The target is dUTP diphosphatase from Bacillota.

Target sequence: MDKLEEVFRMQEALNREIDSLRHLEGIGREEWLQRLTLATLSELAEMLDGVNFKWWKNPKDVDEDYVKEEIVDLFHFFVSMALRSGMDAQELFSRYVRKNQENFDRQHGKSRKPGYDVHEMEGET

Starting minibinder: NDEEEEFALMAAVAAIIAELIKSFRKLYKKKAEGSDEELKEEYKEEAEEYIEEAKKVFRKFYRNIFDDDDDEEFEKAWEKVMSLV

Predicted structure:
């Protein structure tokens, strides 16, 4: 069992437990995605509280463990979104691989200008 | 300039939240069409609860982006969000 499949199984079990405890079995796919999008926005706002993005004030150490926990929380929401939209781990992985290849192809198209040196992209013509 | 970037970011958050509220209201309005009066009231309460949570999320962004805790100015910004709904 790979780790992505384990993550999806654990998240599905958590979702079923929450659904049972909160009586949410009647909520459909579209509504879940709307609720999870709002929850993800809430977590992004919490991330701003946890990162010291105002460097011009007295320097304070960023709590790296806090930031890592916020990243894991965001990941929980993304896995839940995938599950609620009808994806399993294999489908998510296959879609990621395809998108990743498309992104690489896009960068190659931009770097292909005739006579172009790749140092800072321009300078040979 | 910093003020233009902060305003642009806050406007993007407002637009996203307004779209979420519109979509949620539409979904619950559709559910209510075939329901008795007691169930319609429950659906109305669910939609208002979602809007209350959206307002809390909007406030978190407002405070973080502007470093501002002025209730009166925040409520003006929230009225703008609801005007888009």
């Amino acid at each position: 069992m790979d780790k992505l499949e384990e993550v999806f199984r654990m998240q599905e079990a958590l979702n079923r437990e929450i659904d049972s405890l909160r009586h949410l079995e009647g909520i459909g796919r579209e509504e879940w995605l709307q609720r999870l999008t709002l929850a993800t926005l809430s977590e992004l706002a919490e991330m701003l509280d946890g990162v010291n993005f105002k460097w011009w004030k007295n320097p304070k150490d960023v709590d790296e463990d806090y930031v890592k926990e916020e990243i894991v929380d965001l990941f929980h929401f993304f896995v839940s979104m995938a599950l609620r939209s009808g994806m399993d781990a294999q489908e998510l992985f296959s879609r990621y691989v395809r998108k990743n290849q498309e992104n690489f192809d896009r960068q190659h198209g931009k770097s292909r200008k005739p006579g172009y040196d790749v140092h800072e992209m321009e300078g040979e013509t | 300039n910093d003020e233009e970037e902060e305003f642009a970011l806050m406007a993007a958050v407002a637009a996203i939240i307004a779209e979420l509220i519109k979509s949620f209201r539409k979904l619950y309005k559709k559910k209510a069409e075939g329901s008795d009066e007691e169930l319609k009231e429950e659906y109305k309460e669910e939609a208002e609860e979602y809007i209350e949570e959206a307002k809390k999320v909007f406030r978190k962004f407002y405070r973080n982006i502007f470093d501002d805790d002025d209730d009166e100015e925040f409520e003006k910004a929230w009225e703008k969000v609801m005007s888009l709904v």

All structures and binding outcomes here are computed predictions, and none comes from an assay.

## Mutant 1

F24L replaces the binder's Phe24, on helix 1, which lies against target Glu31, Gln34 and Arg35. V57F enlarges its Val57, on helix 2, which nestles among target Leu38, Leu41 and Ser42.

For this variant, the predicted strength of binding shrinks sharply. No reliable bound arrangement emerges, so contacts cannot explain the loss, though a ring may be too bulky for the valine's site. The starting design remains the template, the best design so far, on which each mutant is built.

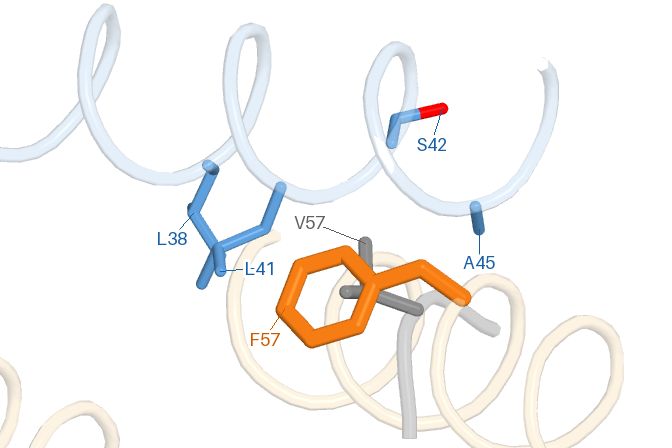
V57F is shown with the old side chain in gray, the new one in orange, and target Leu38, Leu41, Ser42 and Ala45 in blue. Throughout, dashed lines are the polar contacts of just the one model drawn; the text follows the consensus of the predictions, so the two can differ.

## Mutant 2

Y50F and N64L remove polar groups from helix 2. The binder's Tyr50 touches target Leu38 and hydrogen-bonds to the Gln34 backbone. Its Asn64 touches target Leu48 and hydrogen-bonds to Asp49 and the Ala45 backbone.

The modelled effect is a tighter hold on the target. Phe50 rests on target Arg35 and Leu38, while Leu64 meets Ala45 and Asp49 and forms a backbone hydrogen bond with Lys54. Binder Phe24 loses its backbone bond to target Gln34. Nonpolar side chains may fare better because they cost less to remove from water, but neither substitution is tested alone. Both enter the template.

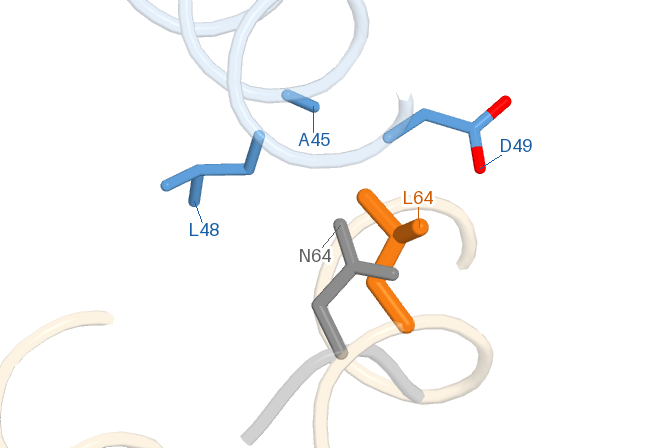
N64L is shown beside target Ala45, Leu48 and Asp49.

## Mutant 3

E5I and K30R alter helix 1, where Glu5 leans on target Trp55 and Trp56, and Lys30 has no lasting contact with the target.

Predicted affinity following these substitutions turns out essentially unchanged. Ile5 touches target Trp56, and Arg30 forms a salt bridge with target Glu30, perhaps too exposed to water to add much. Neither is kept.

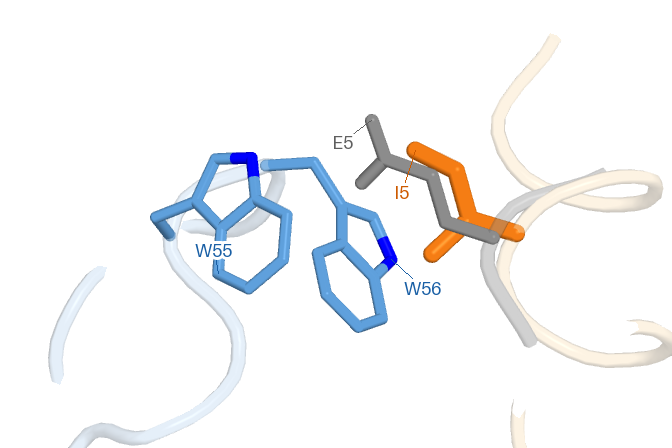
E5I is shown with target Trp55 and Trp56.

## Mutant 4

D2E, E5I and F24N all fall on helix 1. Asp2 touches target Trp56, Glu5 touches Trp55 and Trp56, and Phe24 covers target Glu31, Gln34 and Arg35.

For this variant, the computed strength of binding persists, and the template stands. Glu2 and Ile5 keep the tryptophan contacts, and Asn24 hydrogen-bonds to target Gln34. Binder Phe50 also reaches Gln34, while Phe61 leaves target Leu48. The ring at position 24 appears replaceable here, which casts some suspicion on V57F in mutant 1.

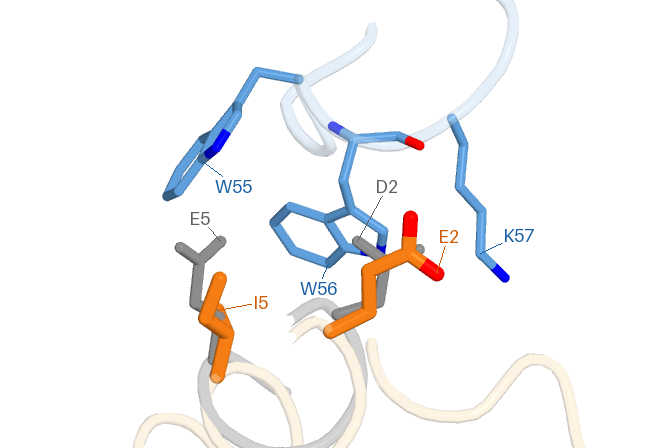
E5I and D2E appear with target Trp55, Trp56 and Lys57.

## Mutant 5

E5I is joined by Y28M on helix 1 and R46's introduction, E46R, on helix 2. The binder's Glu5 lies on target Trp55 and Trp56, its Tyr28 has no stable target partner, and its Glu46 sits near the equally negative target Glu31.

The predicted hold on the target becomes far tighter. Arg46 forms a salt bridge with target Glu31, despite lying near target Arg35. Met28 also touches Glu31, and Ile5 covers the tryptophans. Binder Ser23 and Phe24 gain hydrogen bonds with target Gln34, and Leu64 reaches target Leu48, although Lys31 loses its bridge to Glu31 and Phe61 leaves Leu48.

Turning repulsion into attraction at target Glu31 is a plausible cause, especially as earlier mutants with E5I show no gain, but E46R is not isolated. All three substitutions enter the template.

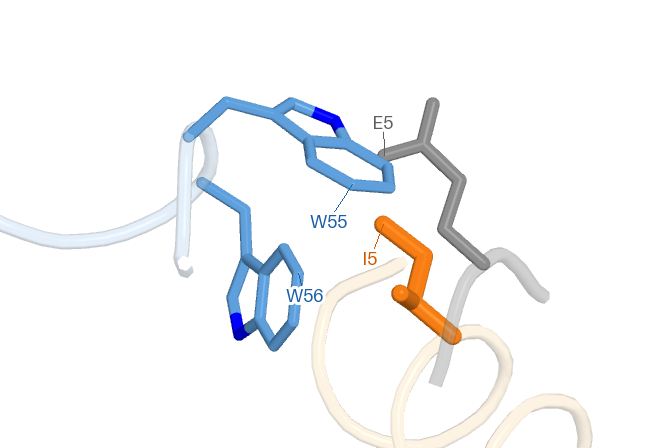
E5I is drawn against target Trp55 and Trp56.

## Mutant 6

D2E, S23E and L27K change helix 1. Asp2 touches target Trp56, Ser23 hydrogen-bonds to target Gln34, and Leu27 lies across target Glu30 and Glu31.

Predicted affinity turns out lower, and the mutant is dropped. Salt bridges do form, from Glu2 to target Lys57 and from Lys27 to target Glu30. However, Lys27 misses target Glu31, Glu23 makes only a backbone bond with Gln34, and Phe24 loses its own. The new charge pairs probably fail to repay the disturbed fit on this target helix.

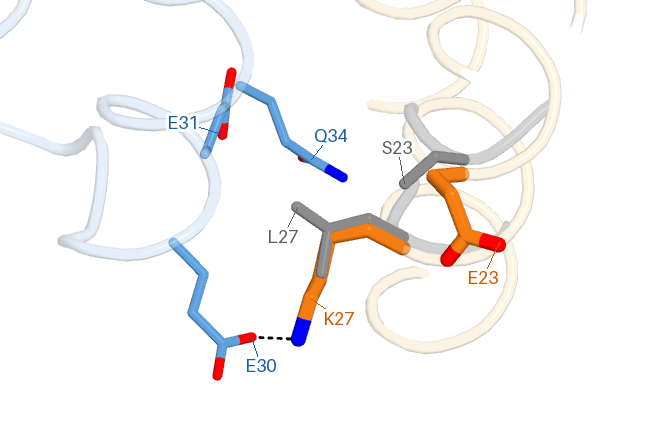
L27K and S23E are shown with target Glu30, Glu31 and Gln34.

## Mutant 7

M28H and R46H put histidine in place of Met28, which touches target Glu31 from helix 1, and Arg46, which bridges to it from helix 2.

For this variant, the expected strength of binding shrinks greatly. His28 still meets Glu31, but His46 only grazes target Arg35. The Ser23 side chain and Phe24 lose their bonds with target Gln34, and Leu64 leaves target Leu48. Histidine is mostly uncharged at neutral pH, so it likely cannot stand in for arginine, even though binder Lys31 regains its bridge to Glu31. The template stays.

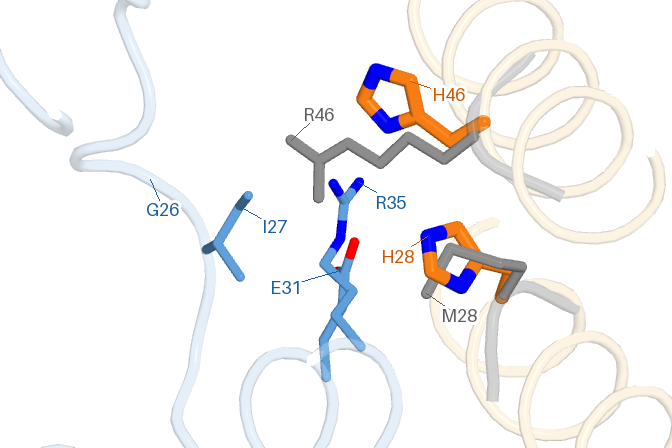
R46H and M28H appear with target Gly26, Ile27, Glu31 and Arg35.

## Mutant 8

D2E lengthens Asp2, beside target Trp56, and F61W enlarges Phe61 on helix 2, which rests on target Leu41 and Ala45.

The modelled hold is neither appreciably tighter nor looser. Glu2 stays on Trp56. Trp61 adds target Leu44 and Leu48 and a hydrogen bond to the Leu41 backbone, while binder Lys60 settles against target Glu46. Phenylalanine may already supply most of what this hydrophobic patch rewards. Neither substitution is kept.

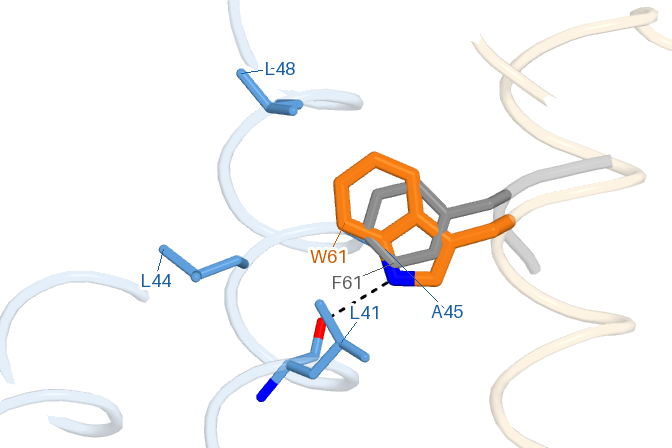
F61W is shown among target Leu41, Leu44, Ala45 and Leu48.

## Mutant 9

D2E, next to target Trp56, is paired with Y62F on helix 2, where Tyr62 makes no persistent target contact.

Computed affinity turns out about the same, leaving the template in place. Glu2 still touches Trp56, Phe62 stays unengaged, and binder Arg46 nestles against target Glu31. The lost hydroxyl probably has no role at the interface.

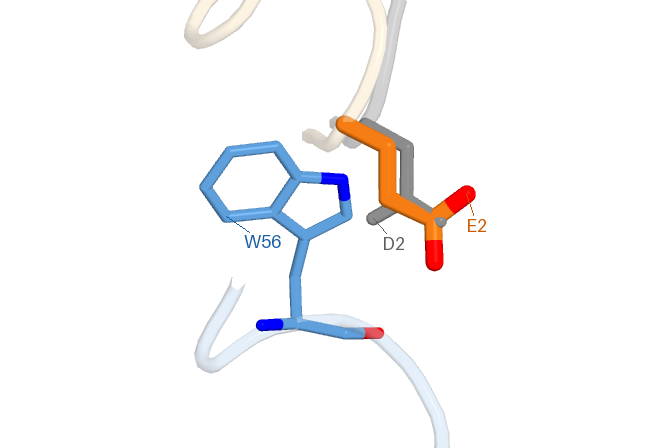
D2E is drawn beside target Trp56.

## Mutant 10

K30R and L39K accompany F61W. Lys30 on helix 1 and Leu39 on helix 2 lack regular target partners, while Phe61 touches target Leu41 and Ala45.

For this variant, the predicted strength of binding persists. Arg30 bridges to target Glu30, Lys39 remains off the interface, and Trp61 repeats its broader contacts. These additions seem to be worth little, and none is carried forward.

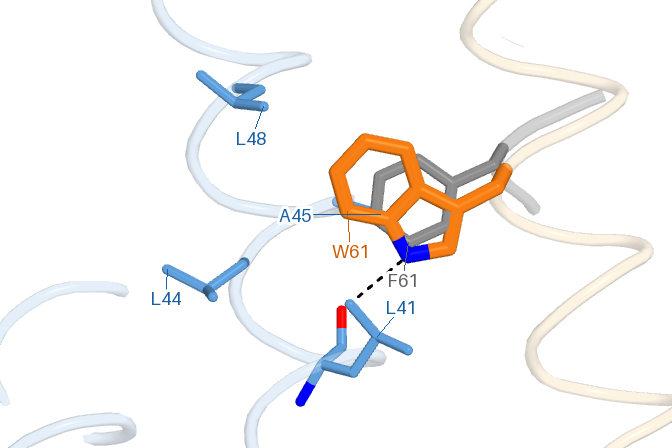
F61W appears with target Leu41, Leu44, Ala45 and Leu48.

## Mutant 11

K30R and F61W recur without L39K, replacing the unengaged Lys30 and the Phe61 ring that meets target Leu41 and Ala45.

The expected hold stays about level, and the template is retained. The new contacts match those of mutant 10, suggesting that L39K hides no benefit there.

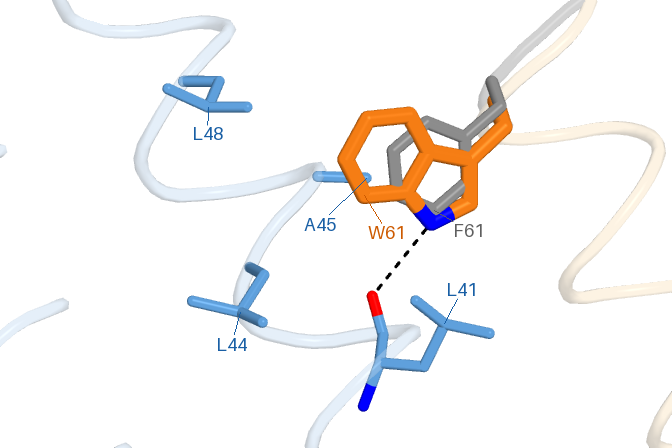
Target Leu41, Leu44, Ala45 and Leu48 are drawn around F61W.

## Mutant 12

D2E and I17L alter helix 1, where Asp2 touches target Trp56 and Ile17 presses on target Leu41.

Predicted affinity turns out effectively unchanged. Glu2 keeps its contact, Leu17 only brushes target Leu38 and Leu41, and binder Phe61 slips off Leu41. The patch apparently tolerates some loosening. Neither substitution is adopted.

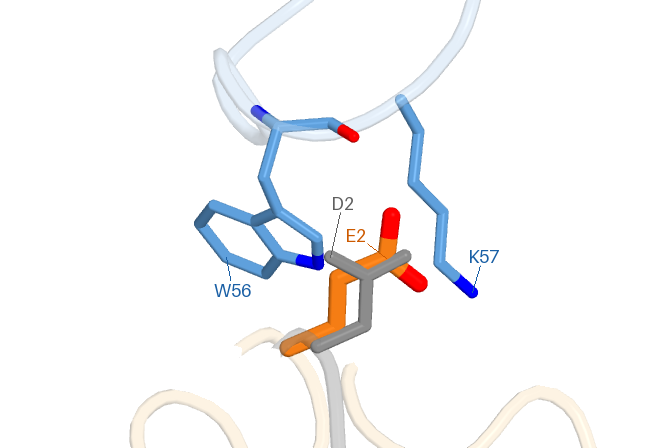
D2E is shown with target Trp56 and Lys57.

## Mutant 13

D2E, K30R and F61W are combined. In the template, Asp2 meets target Trp56, Lys30 has no firm partner, and Phe61 meets target Leu41 and Ala45.

For this variant, the modelled strength of binding holds roughly steady. Glu2 remains on Trp56, Arg30 pairs with target Glu30, and Trp61 extends to target Leu44 and Leu48. Stacking these conservative substitutions seems to bring no cumulative benefit, so the template stands.

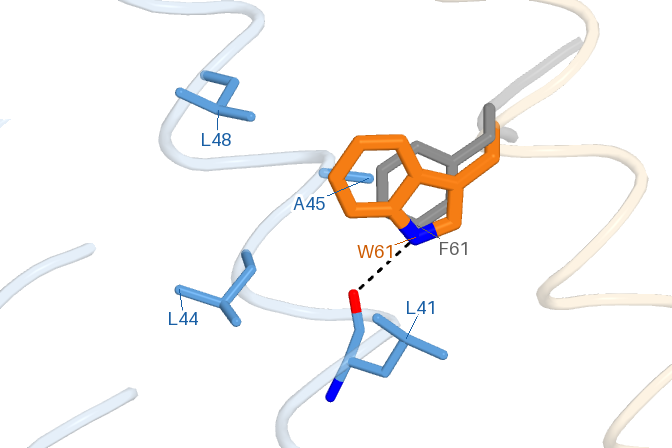
F61W is drawn next to target Leu41, Leu44, Ala45 and Leu48.

## Mutant 14

E53D and F61W both lie on helix 2. Glu53 skims target Leu38, and Phe61 sits on target Leu41 and Ala45.

The computed hold is much as before. Asp53 likewise skims Leu38, and Trp61 makes its usual wider contacts. Position 53 is probably too peripheral for the shortening to matter. The template is unchanged.

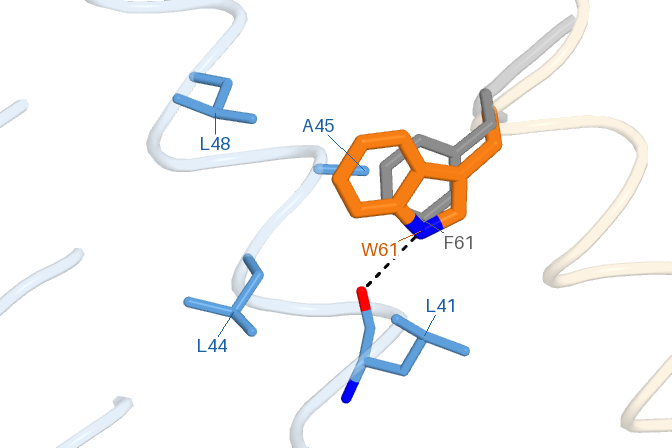
F61W is pictured with target Leu41, Leu44, Ala45 and Leu48.

## Mutant 15

D2Y, R46H and L64W affect separate patches. Asp2 touches target Trp56, Arg46 bridges to target Glu31, and Leu64 lies on target Ala45, Leu48 and Asp49.

Predicted affinity turns out lower, and the mutant is set aside. Tyr2 stays on Trp56, and His46 offers Glu31 a hydrogen bond in place of the salt bridge. Trp64 leaves Ala45 and reaches target Phe53 and Lys54, while binder Glu49 gains a bridge to target Arg35. Losing the arginine's charge would fit mutant 7, though the bulk of Trp64 could also contribute.

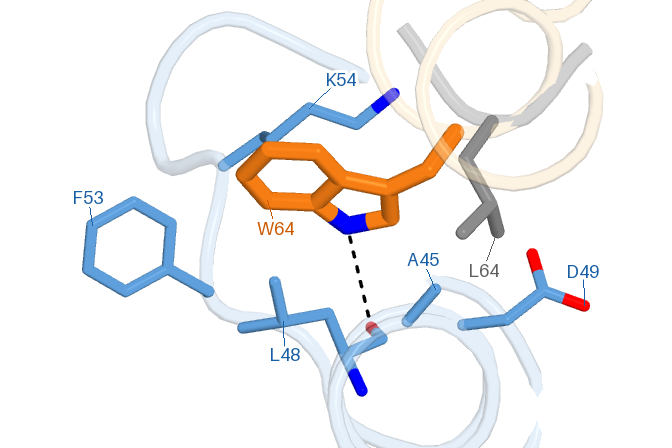
L64W is shown with target Ala45, Leu48, Asp49, Phe53 and Lys54.

## Mutant 16

L20F and L27F enlarge helix 1 leucines, and L64A trims one on helix 2. Leu20 lightly brushes target Gln34, Thr37, Leu38 and Leu41. Leu27 covers target Glu30 and Glu31, and Leu64 meets target Ala45, Leu48 and Asp49.

The predicted hold is looser, so the template stays. Phe20 rests on Thr37 and Leu41, and Phe27 keeps the leucine's partners, but Ala64 no longer reaches Ala45. Binder Ser23 loses its bond to target Gln34, and binder Asp67 approaches the like-charged target Asp49. Thinner packing at position 64 or disruption by the new rings could be responsible.

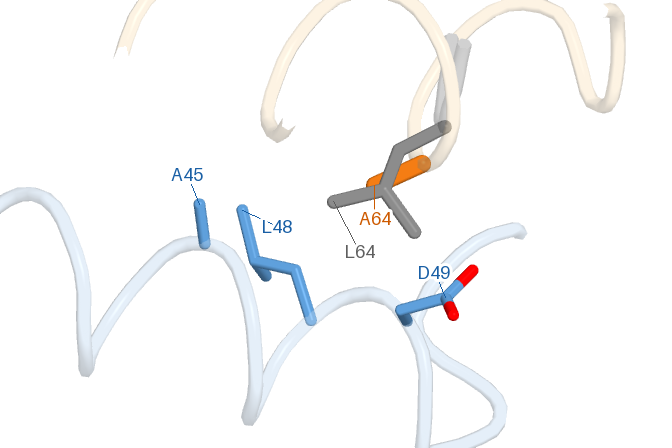
L64A appears beside target Ala45, Leu48 and Asp49.

## The resulting design

Mutant 5 is the best design overall. It carries E5I, Y28M, E46R, Y50F and N64L and is predicted to bind far better than the starting design.

Final sequence: NDEEIEFALMAAVAAIIAELIKSFRKLMKKKAEGSDEELKEEYKERAEEFIEEAKKVFRKFYRLIFDDDDDEEFEKAWEKVMSLV

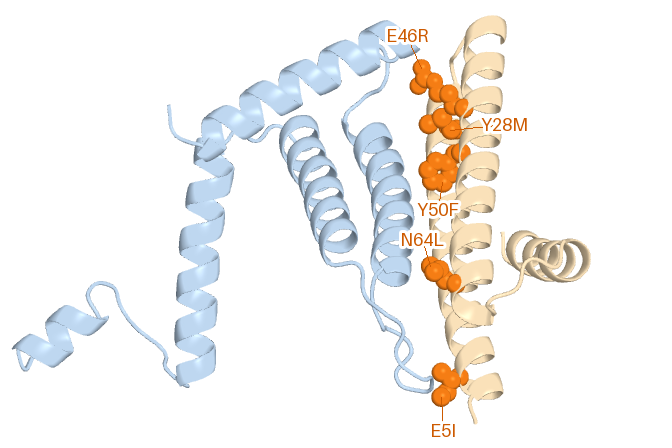
The whole final complex is shown with the target in pale blue, the binder in pale orange, and side chains that differ from the start as orange spheres.

## What this target wants

The predictions favor a positive side chain facing target Glu31, supplied by binder Arg46, with nonpolar Leu27 and Met28 alongside. Nearby, binder Ser23 and Phe24 hydrogen-bond with target Gln34.

Along the target helix from Leu38 to Leu48, they favor a hydrophobic binder face: phenylalanine at 50, compact residues at 54 and 57, either phenylalanine or tryptophan at 61, and leucine at 64. At the edges, binder Ile5 and Leu9 cover the target's tryptophan loop, although glutamate also serves at position 5. Binder Lys60 pairs with target Glu46, and binder Glu6 and Asp67 with the loop's lysines, but no substitution tests these pairs.

The predictions disfavor mutants with histidine at 46, phenylalanine at 57, charges at 23 and 27 together, or alanine or tryptophan at 64, each seen only alongside other substitutions. An extra salt bridge to target Glu30 or a larger ring at 61 adds contact without improving predicted binding.